The target was a PA3611 family quorum-sensing-regulated virulence factor from Pseudomonadaceae.

Target sequence: MHRWLLMLAPALVAAPLQAQSLKDFELRQTLEQVARQSSEGTPRAINENLLDRGYTVEGDELINHIDVQPRHAAKMRDNPALVREQLTRSVCSNQSYRQLLARGATLRYDFKEYESNRPITSERFETADCTGE

Starting nanobody (VHH), numbered sequentially along the chain, as is the target: EVQLLESGGGEVQPGGSLRLSCAASGFTVGDSYMHWYRQAPGKQREWVSTIDRDGSTYYAESVKGRFTISRDNAKNTLYLQMSSLRAEDTAVYYCARAAGEFSIIHVWGQGTLVTVKP

In silico complex, binder last:
Amino acid sequence: MHRWLLMLAPALVAAPLQAQSLKDFELRQTLEQVARQSSEGTPRAINENLLDRGYTVEGDELINHIDVQPRHAAKMRDNPALVREQLTRSVCSNQSYRQLLARGATLRYDFKEYESNRPITSERFETADCTGE
Amino acid sequence: EVQLLESGGGEVQPGGSLRLSCAASGFTVGDSYMHWYRQAPGKQREWVSTIDRDGSTYYAESVKGRFTISRDNAKNTLYLQMSSLRAEDTAVYYCARAAGEFSIIHVWGQGTLVTVKP
């Protein structure tokens, strides 16, 4: 004996939910394109201490992977708040990043020590992090 | 308002020289970590040179011995003296300011074009 409740599978998507889903999909596509384009030519020296390893996307997070020379890594590991302060100034002064954040993206910076791959710090930014500008 | 404005770009022959300038406003160049970057057509922006707060200078291997970074704190201006230019030095050159000692860039100039004609 079966219940015929299966025809009660409702229209699952209200117009607001469907619009939210489309925006999330478009953001994800944008982040994946940014990650591919920004990763061309990596690994690339940012300077003598920092090496850009490229970008990846995880959900709504655009992640820049950066390797750090060991002596510099020790300074960063001892001062994660100062690293975050300097990243905040960089992110919030970049118009393209501010636009991505306003669309709901998170910008993430993952710093690891060169060769050893020891984590140094991981910093995330959302639109609210730029309100002090 | 922090701003950087590059100038001095132009066309040169191989082996020629150019001096790029970067006029800064809204901060003191001498108290900052300042950099030059360049972006060739179809490529990503790459690091060229750095001058630290104490005046120490650093260069990408591809430009060592040919380029010299310097600054004039009285004029609040950063310079890049380029010599022995090659076709591969053709790029838009950008002045940049790091947010602090960790060399994280937070301000970019608009760029000045250097073309080394074959």

All structures and outcomes described here were computational predictions, and none was measured in a laboratory.

## Mutant 1: E101F

E101F, in the binder's CDR3, was predicted to bind more weakly than the starting design. The glutamate had only grazed target H72, L82 and Q86, yet with phenylalanine the nanobody could not be placed reliably. Those faint contacts did not explain the loss, and the starting design remained the running best.

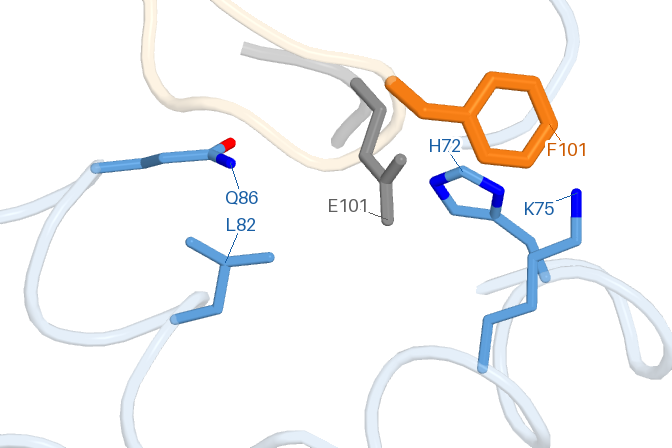
E101F overlaid on the earlier pose, with the old side chain gray, the new one orange, and target H72, K75, L82 and Q86 blue. These views use one predicted model apiece and draw its polar contacts as dashes; the text counts only contacts that most of the models share.

## Mutant 2: R97T/G100A

The CDR3 pair R97T/G100A underperformed in silico and was dropped. Binder R97 had made no lasting target contact, G100 had only brushed target Q86, and the mutant had no well-defined binding mode. Losing glycine's flexibility may have disturbed the loop, but neither replacement was tested alone.

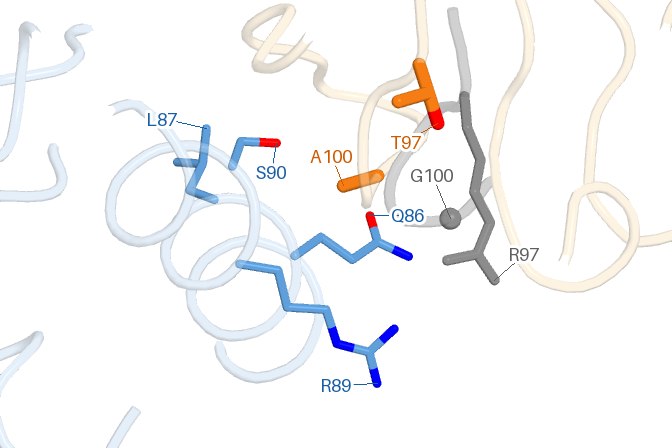
R97T/G100A with target Q86, L87, R89 and S90.

## Mutant 3: E101I/I105Y

With E101I/I105Y in CDR3, predicted binding was weaker, so the starting design stood. Binder E101 had lain loosely against target H72, L82 and Q86, while the I105 backbone had hydrogen-bonded to target S90. No dependable complex emerged. As with E101F, a hydrophobic residue at 101 may have been unsuitable, although the bulky tyrosine could also have contributed.

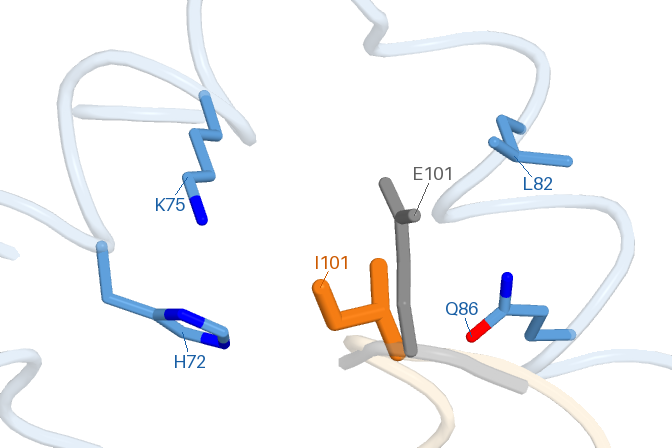
E101I overlaid on the earlier pose, beside target H72, K75, L82 and Q86.

## Mutant 4: A99Q/G100T

A99Q/G100T was expected to reduce affinity and was not kept. In CDR3, A99 had rested against target Q86 and R89, its backbone hydrogen-bonded to R89, and G100 had skimmed Q86. The mutant's placement was uncertain. Enlarging these small neighbors plausibly crowded the loop where it met the target helix.

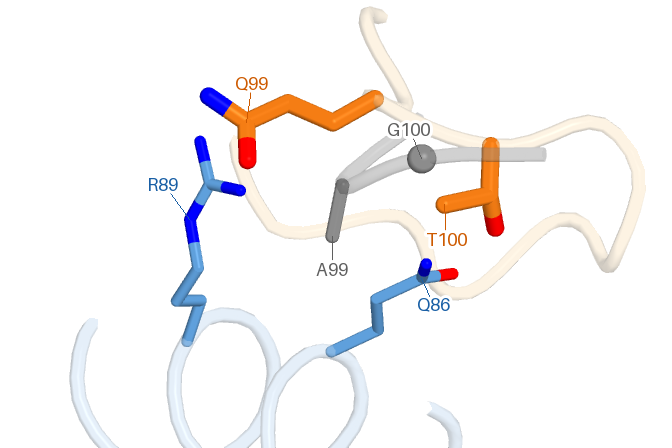
A99Q/G100T superimposed on the earlier pose, with target Q86 and R89.

## Mutant 5: F102Y/I105P

F102Y/I105P, both in CDR3, improved the modelled interface and became the running best. Binder F102 had nestled among target H72, K75, M76, L82, V83 and Q86. Tyrosine kept these contacts, except K75, along with the backbone hydrogen bond to Q86. Proline, which has no amide hydrogen, lost the bond from position 105 to target S90, and the binder's I104 backbone bonded to S90 instead.

Binder E101 also gained a salt bridge to target K75, and S103 settled against target Q86. In exchange, binder A99 lost its bond to R89, I104 its contact with L87, and H106 its contact with S90. Proline may have reshaped the loop favorably, though this mutant did not separate the replacements.

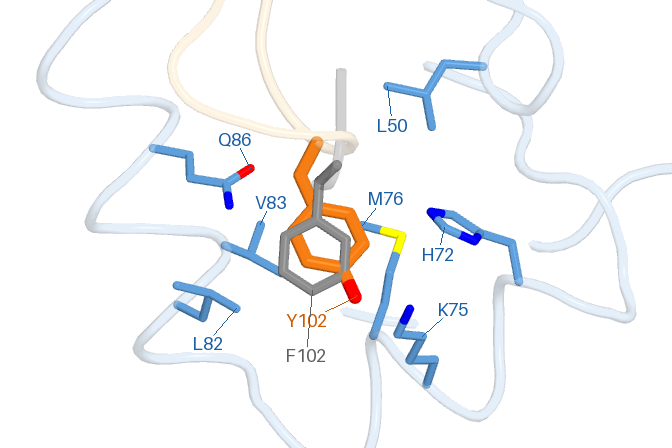
F102Y among target H72, K75, M76, L82, V83 and Q86.

## Mutant 6: Y58D

The CDR2 replacement Y58D was predicted to bind more weakly than the running best and was discarded. The tyrosine had lain against target E48, whereas the aspartate mutant yielded no trustworthy arrangement. Removal of the ring and repulsion between carboxylates were both plausible causes.

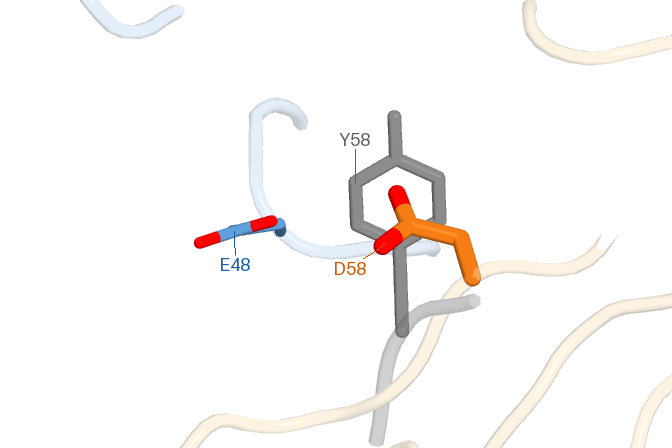
Y58D beside target E48.

## Mutant 7: G100T/Y102F

G100T/Y102F made predicted binding much weaker, leaving the running best unchanged. Binder G100 had been at the fringe of target Q86, and Y102 had occupied the patch around target M76, L82 and V83. The mutant could not be positioned with certainty. Since phenylalanine had fitted that patch in the starting design, suspicion fell on the β-branched threonine, though its effect was not isolated.

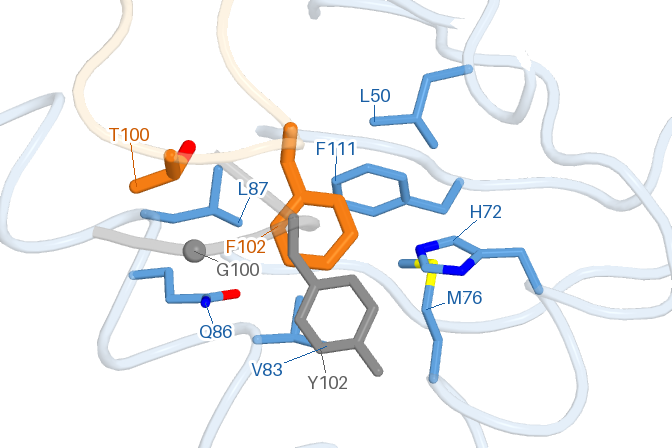
G100T/Y102F with target H72, M76, V83, Q86 and L87.

## Mutant 8: S103A/I104K

S103A/I104K, in CDR3, far outperformed the running best in silico and took its place. Binder I104 had offered only a backbone hydrogen bond to target S90. Lysine preserved it, lay against target I46, formed a salt bridge with D52, and hydrogen-bonded to Y55 and N64. Its long aliphatic stem and charged tip appeared well matched to a site with polar groups beyond a hydrophobic residue. At 103, alanine retained serine's contact with target Q86 and added the nonpolar L87.

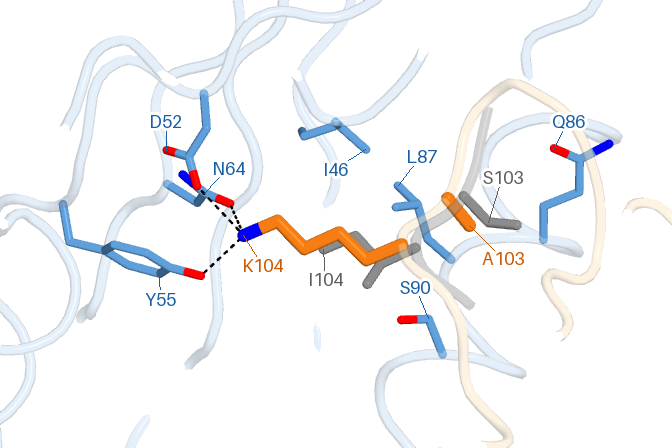
S103A/I104K with target I46, D52, Y55, N64, Q86, L87 and S90.

## Mutant 9: A99H

With A99H in CDR3, the modelled interface deteriorated, and alanine was retained. Histidine kept the contact with target R89, traded Q86 for S90, and hydrogen-bonded to S93. Elsewhere, binder Y102 lost target L82, binder A103 lost target Q86, and binder R53 approached the like-charged target R89. Framework Q44 shifted from target R44 to G41. The larger residue seemed to gain its contacts at the expense of the loop's overall fit.

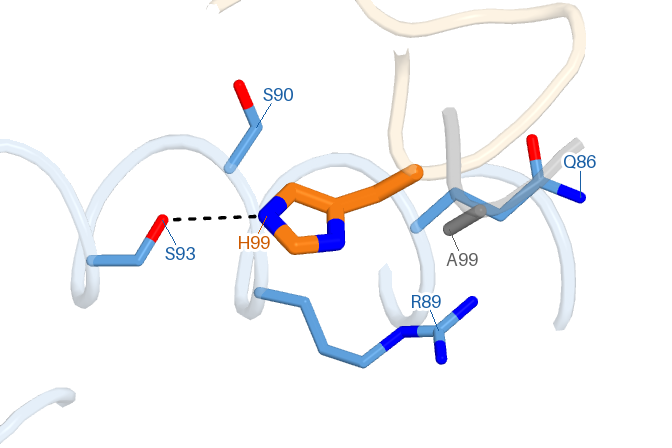
A99H with target Q86, R89, S90 and S93.

## Mutant 10: K104L

K104L was expected to reduce affinity sharply and was rejected. Leucine maintained this CDR3 position's contact with target I46 and its backbone bond to S90, but could not replace the salt bridge to D52 or the hydrogen bonds to Y55 and N64. A new contact between binder E101 and target H72 did not compensate. This single replacement pointed to lysine's ammonium group as a major contributor.

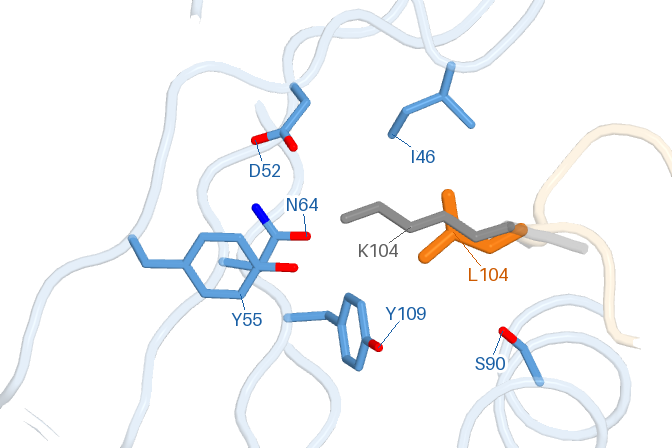
K104L with target I46, D52, Y55, N64 and S90.

## Mutant 11: A99Y/A103S

The CDR3 mutant A99Y/A103S underperformed in silico and was set aside. Like histidine, Y99 left target Q86, leaned on R89 and S90, and hydrogen-bonded to S93. Serine at 103 exchanged alanine's packing against target Q86 and L87 for glancing contacts. Binder Y102 gained a hydrogen bond to target H72, and framework Q44 again moved from target R44 to G41. The added polar bonds apparently did not offset the looser fit around Q86.

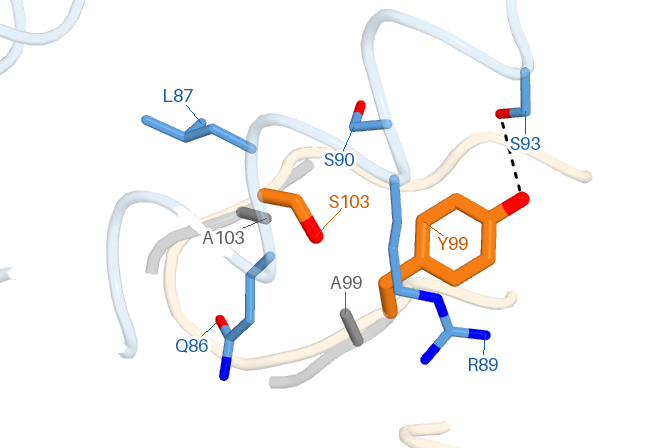
A99Y/A103S with target Q86, L87, R89, S90 and S93.

## Mutant 12: Y33Q/Y102G

For Y33Q/Y102G, predicted binding was far weaker, and neither replacement was kept. Y33 in CDR1 had hydrogen-bonded to target E48, while Y102 in CDR3 had covered target M76, L82, V83 and Q86. Without these rings, no reliable complex was obtained. Glycine would leave the largely hydrophobic patch uncovered, a probable cost that could not be separated from that of Y33Q.

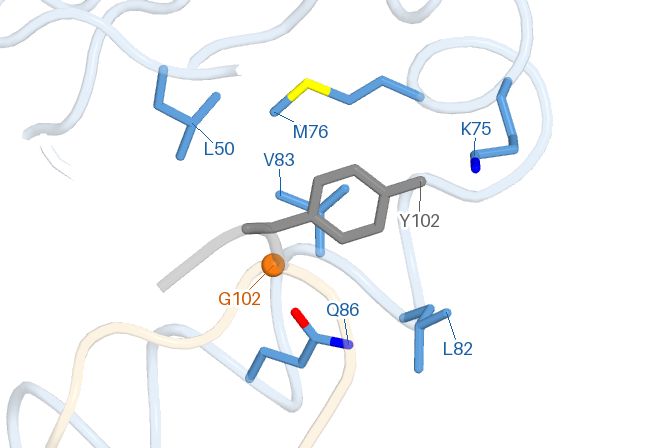
Y102G overlaid on the earlier pose, with target M76, L82, V83 and Q86.

## Mutant 13: Y58N/A103F

Y58N/A103F caused the modelled interface to deteriorate severely, so the running best stood. Y58 in CDR2 had contacted target E48, and A103 in CDR3 had fitted against target Q86 and L87. The mutant's orientation on the target was unresolved. Phenylalanine may have been too large for the space beside the helix, and losing the ring at 58 may have added to the cost.

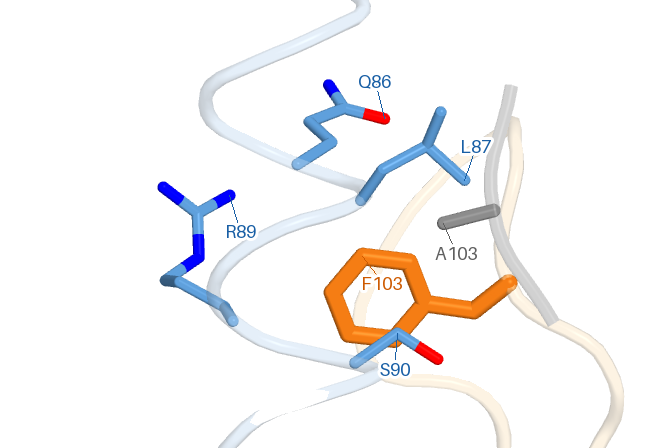
A103F with target Q86, L87, R89 and S90.

## Mutant 14: R97E/K104L

R97E/K104L, in CDR3, was predicted to bind far more weakly and was dropped. Binder R97 had sat near the like-charged target R89, and glutamate removed that pairing without forming a stable contact of its own. L104 again lacked lysine's links to target D52, Y55 and N64, while binder T50 gained a contact with target E48. The result resembled K104L alone, suggesting that relief of the repulsion could not make up for the lysine.

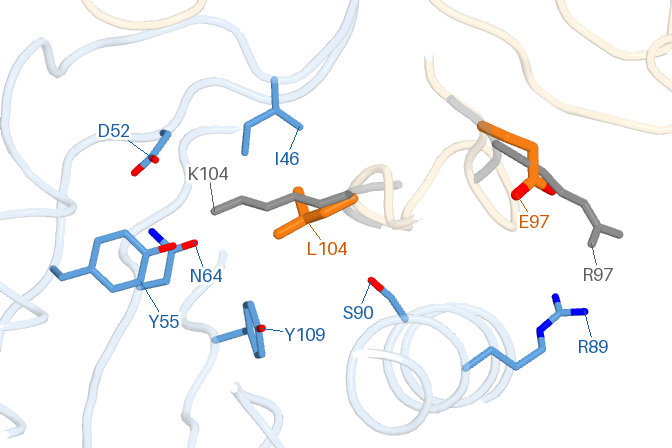
R97E/K104L with target I46, D52, Y55, N64, R89 and S90.

## Mutant 15: Y102F

Y102F alone was expected to enhance affinity, and it became the running best. The restored CDR3 phenylalanine kept tyrosine's contacts with target M76, L82, V83 and Q86, including the backbone bond, and added H72 and K75. Binder E101 also packed against K75. The patch thus seemed to prefer a ring without a hydroxyl. In hindsight, I105P probably drove the gain in mutant 5 and G100T the loss in mutant 7, although the surrounding sequence differed.

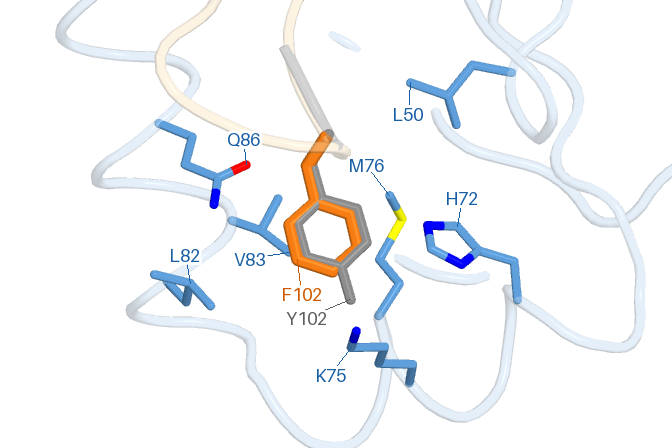
Y102F among target H72, K75, M76, L82, V83 and Q86.

## Mutant 16: A99H

A99H, now alongside F102, underperformed by a wide margin in silico and was not adopted. Alanine had contacted target Q86 and R89, but histidine held only R89, and binder K104 lost its backbone hydrogen bond to target S90. Bulk at 99 again appeared to unsettle other parts of CDR3.

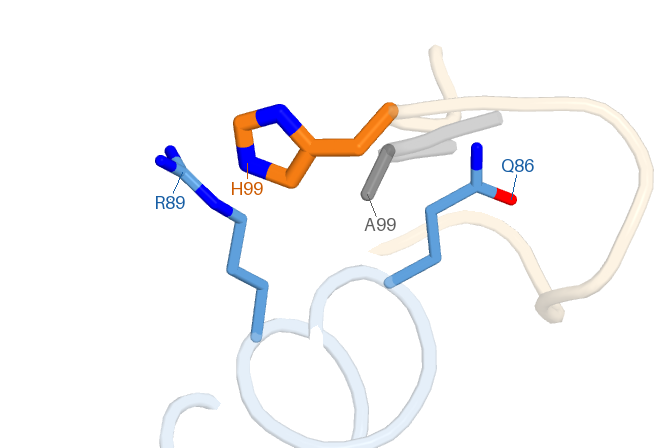
A99H with target Q86 and R89.

## Mutant 17: Y58R

Y58R weakened predicted binding, so CDR2 kept its tyrosine. Both side chains lay against target E48, and arginine formed no salt bridge despite its complementary charge. The contacts did not account for the difference, although a preference for the aromatic ring would fit all the replacements tried here.

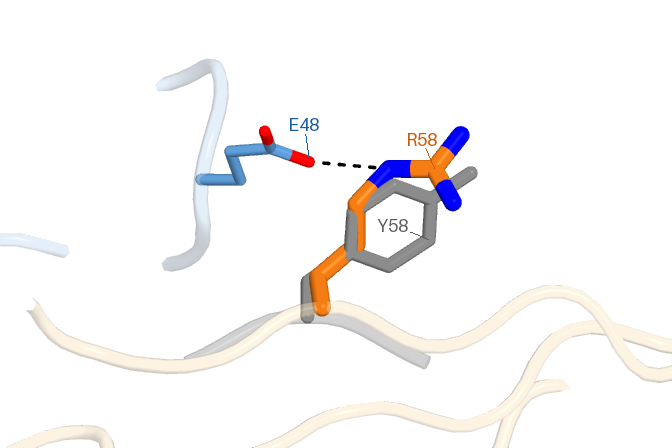
Y58R beside target E48.

## Mutant 18: P105V/H106D

P105V/H106D, near the end of CDR3, was expected to reduce affinity greatly and was not carried forward. Valine, like proline, only grazed target S90. Aspartate exchanged histidine's contact with target S93 for a salt bridge to R89. Meanwhile, binder A103 lost target L87, and K104 lost its backbone bond to S90. Either the removal of proline's rigidity or the pull of the new salt bridge could have displaced the loop.

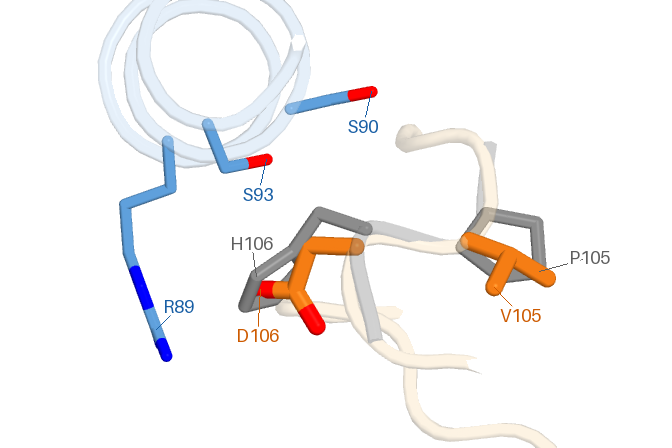
P105V/H106D with target R89, S90 and S93.

## The final design

Mutant 15 was the best design overall. It differed from the start by S103A/I104K/I105P and was predicted to bind far more tightly, with a confidently modelled interface.

Final sequence: EVQLLESGGGEVQPGGSLRLSCAASGFTVGDSYMHWYRQAPGKQREWVSTIDRDGSTYYAESVKGRFTISRDNAKNTLYLQMSSLRAEDTAVYYCARAAGEFAKPHVWGQGTLVTVKP

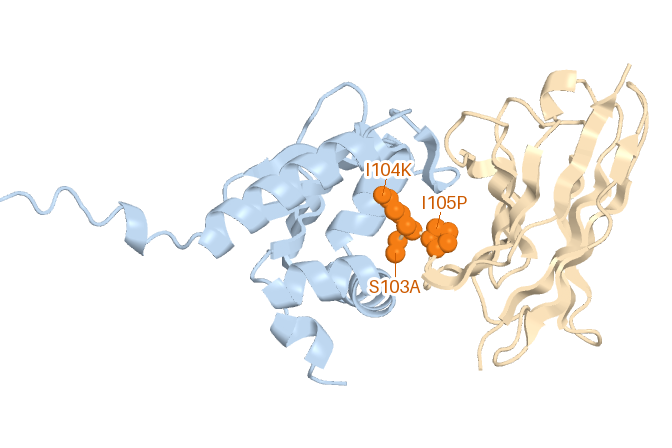
The final complex, with the target pale blue, the binder pale orange, and the side chains changed by S103A/I104K/I105P as orange spheres.

## What the predictions favored

CDR3 carried most of the modelled interface. The predictions favored lysine at 104, reaching past target I46 to D52, Y55 and N64, and an aromatic ring at 102, preferably phenylalanine, against target M76, L82 and V83. Around these anchors they favored small residues at 99, 100 and 103, glutamate at 101 opposite target K75, proline at 105 and histidine at 106. The evidence for positions 100, 103, 105 and 106 came only from paired replacements.

Outside CDR3, tyrosine was preferred at 58, where it joined binder Y33 in engaging target E48. Framework Y37, Q44 and W47 contacted the target stretch from R44 to E48 but were never varied.

The predictions argued against leucine at 104, hydrophobic residues at 101, loss of the rings at 58 and 102, and added bulk beside target Q86. They did not favor a new hydrogen bond or salt bridge when it came with a looser fit of binder A103 and its neighboring anchors.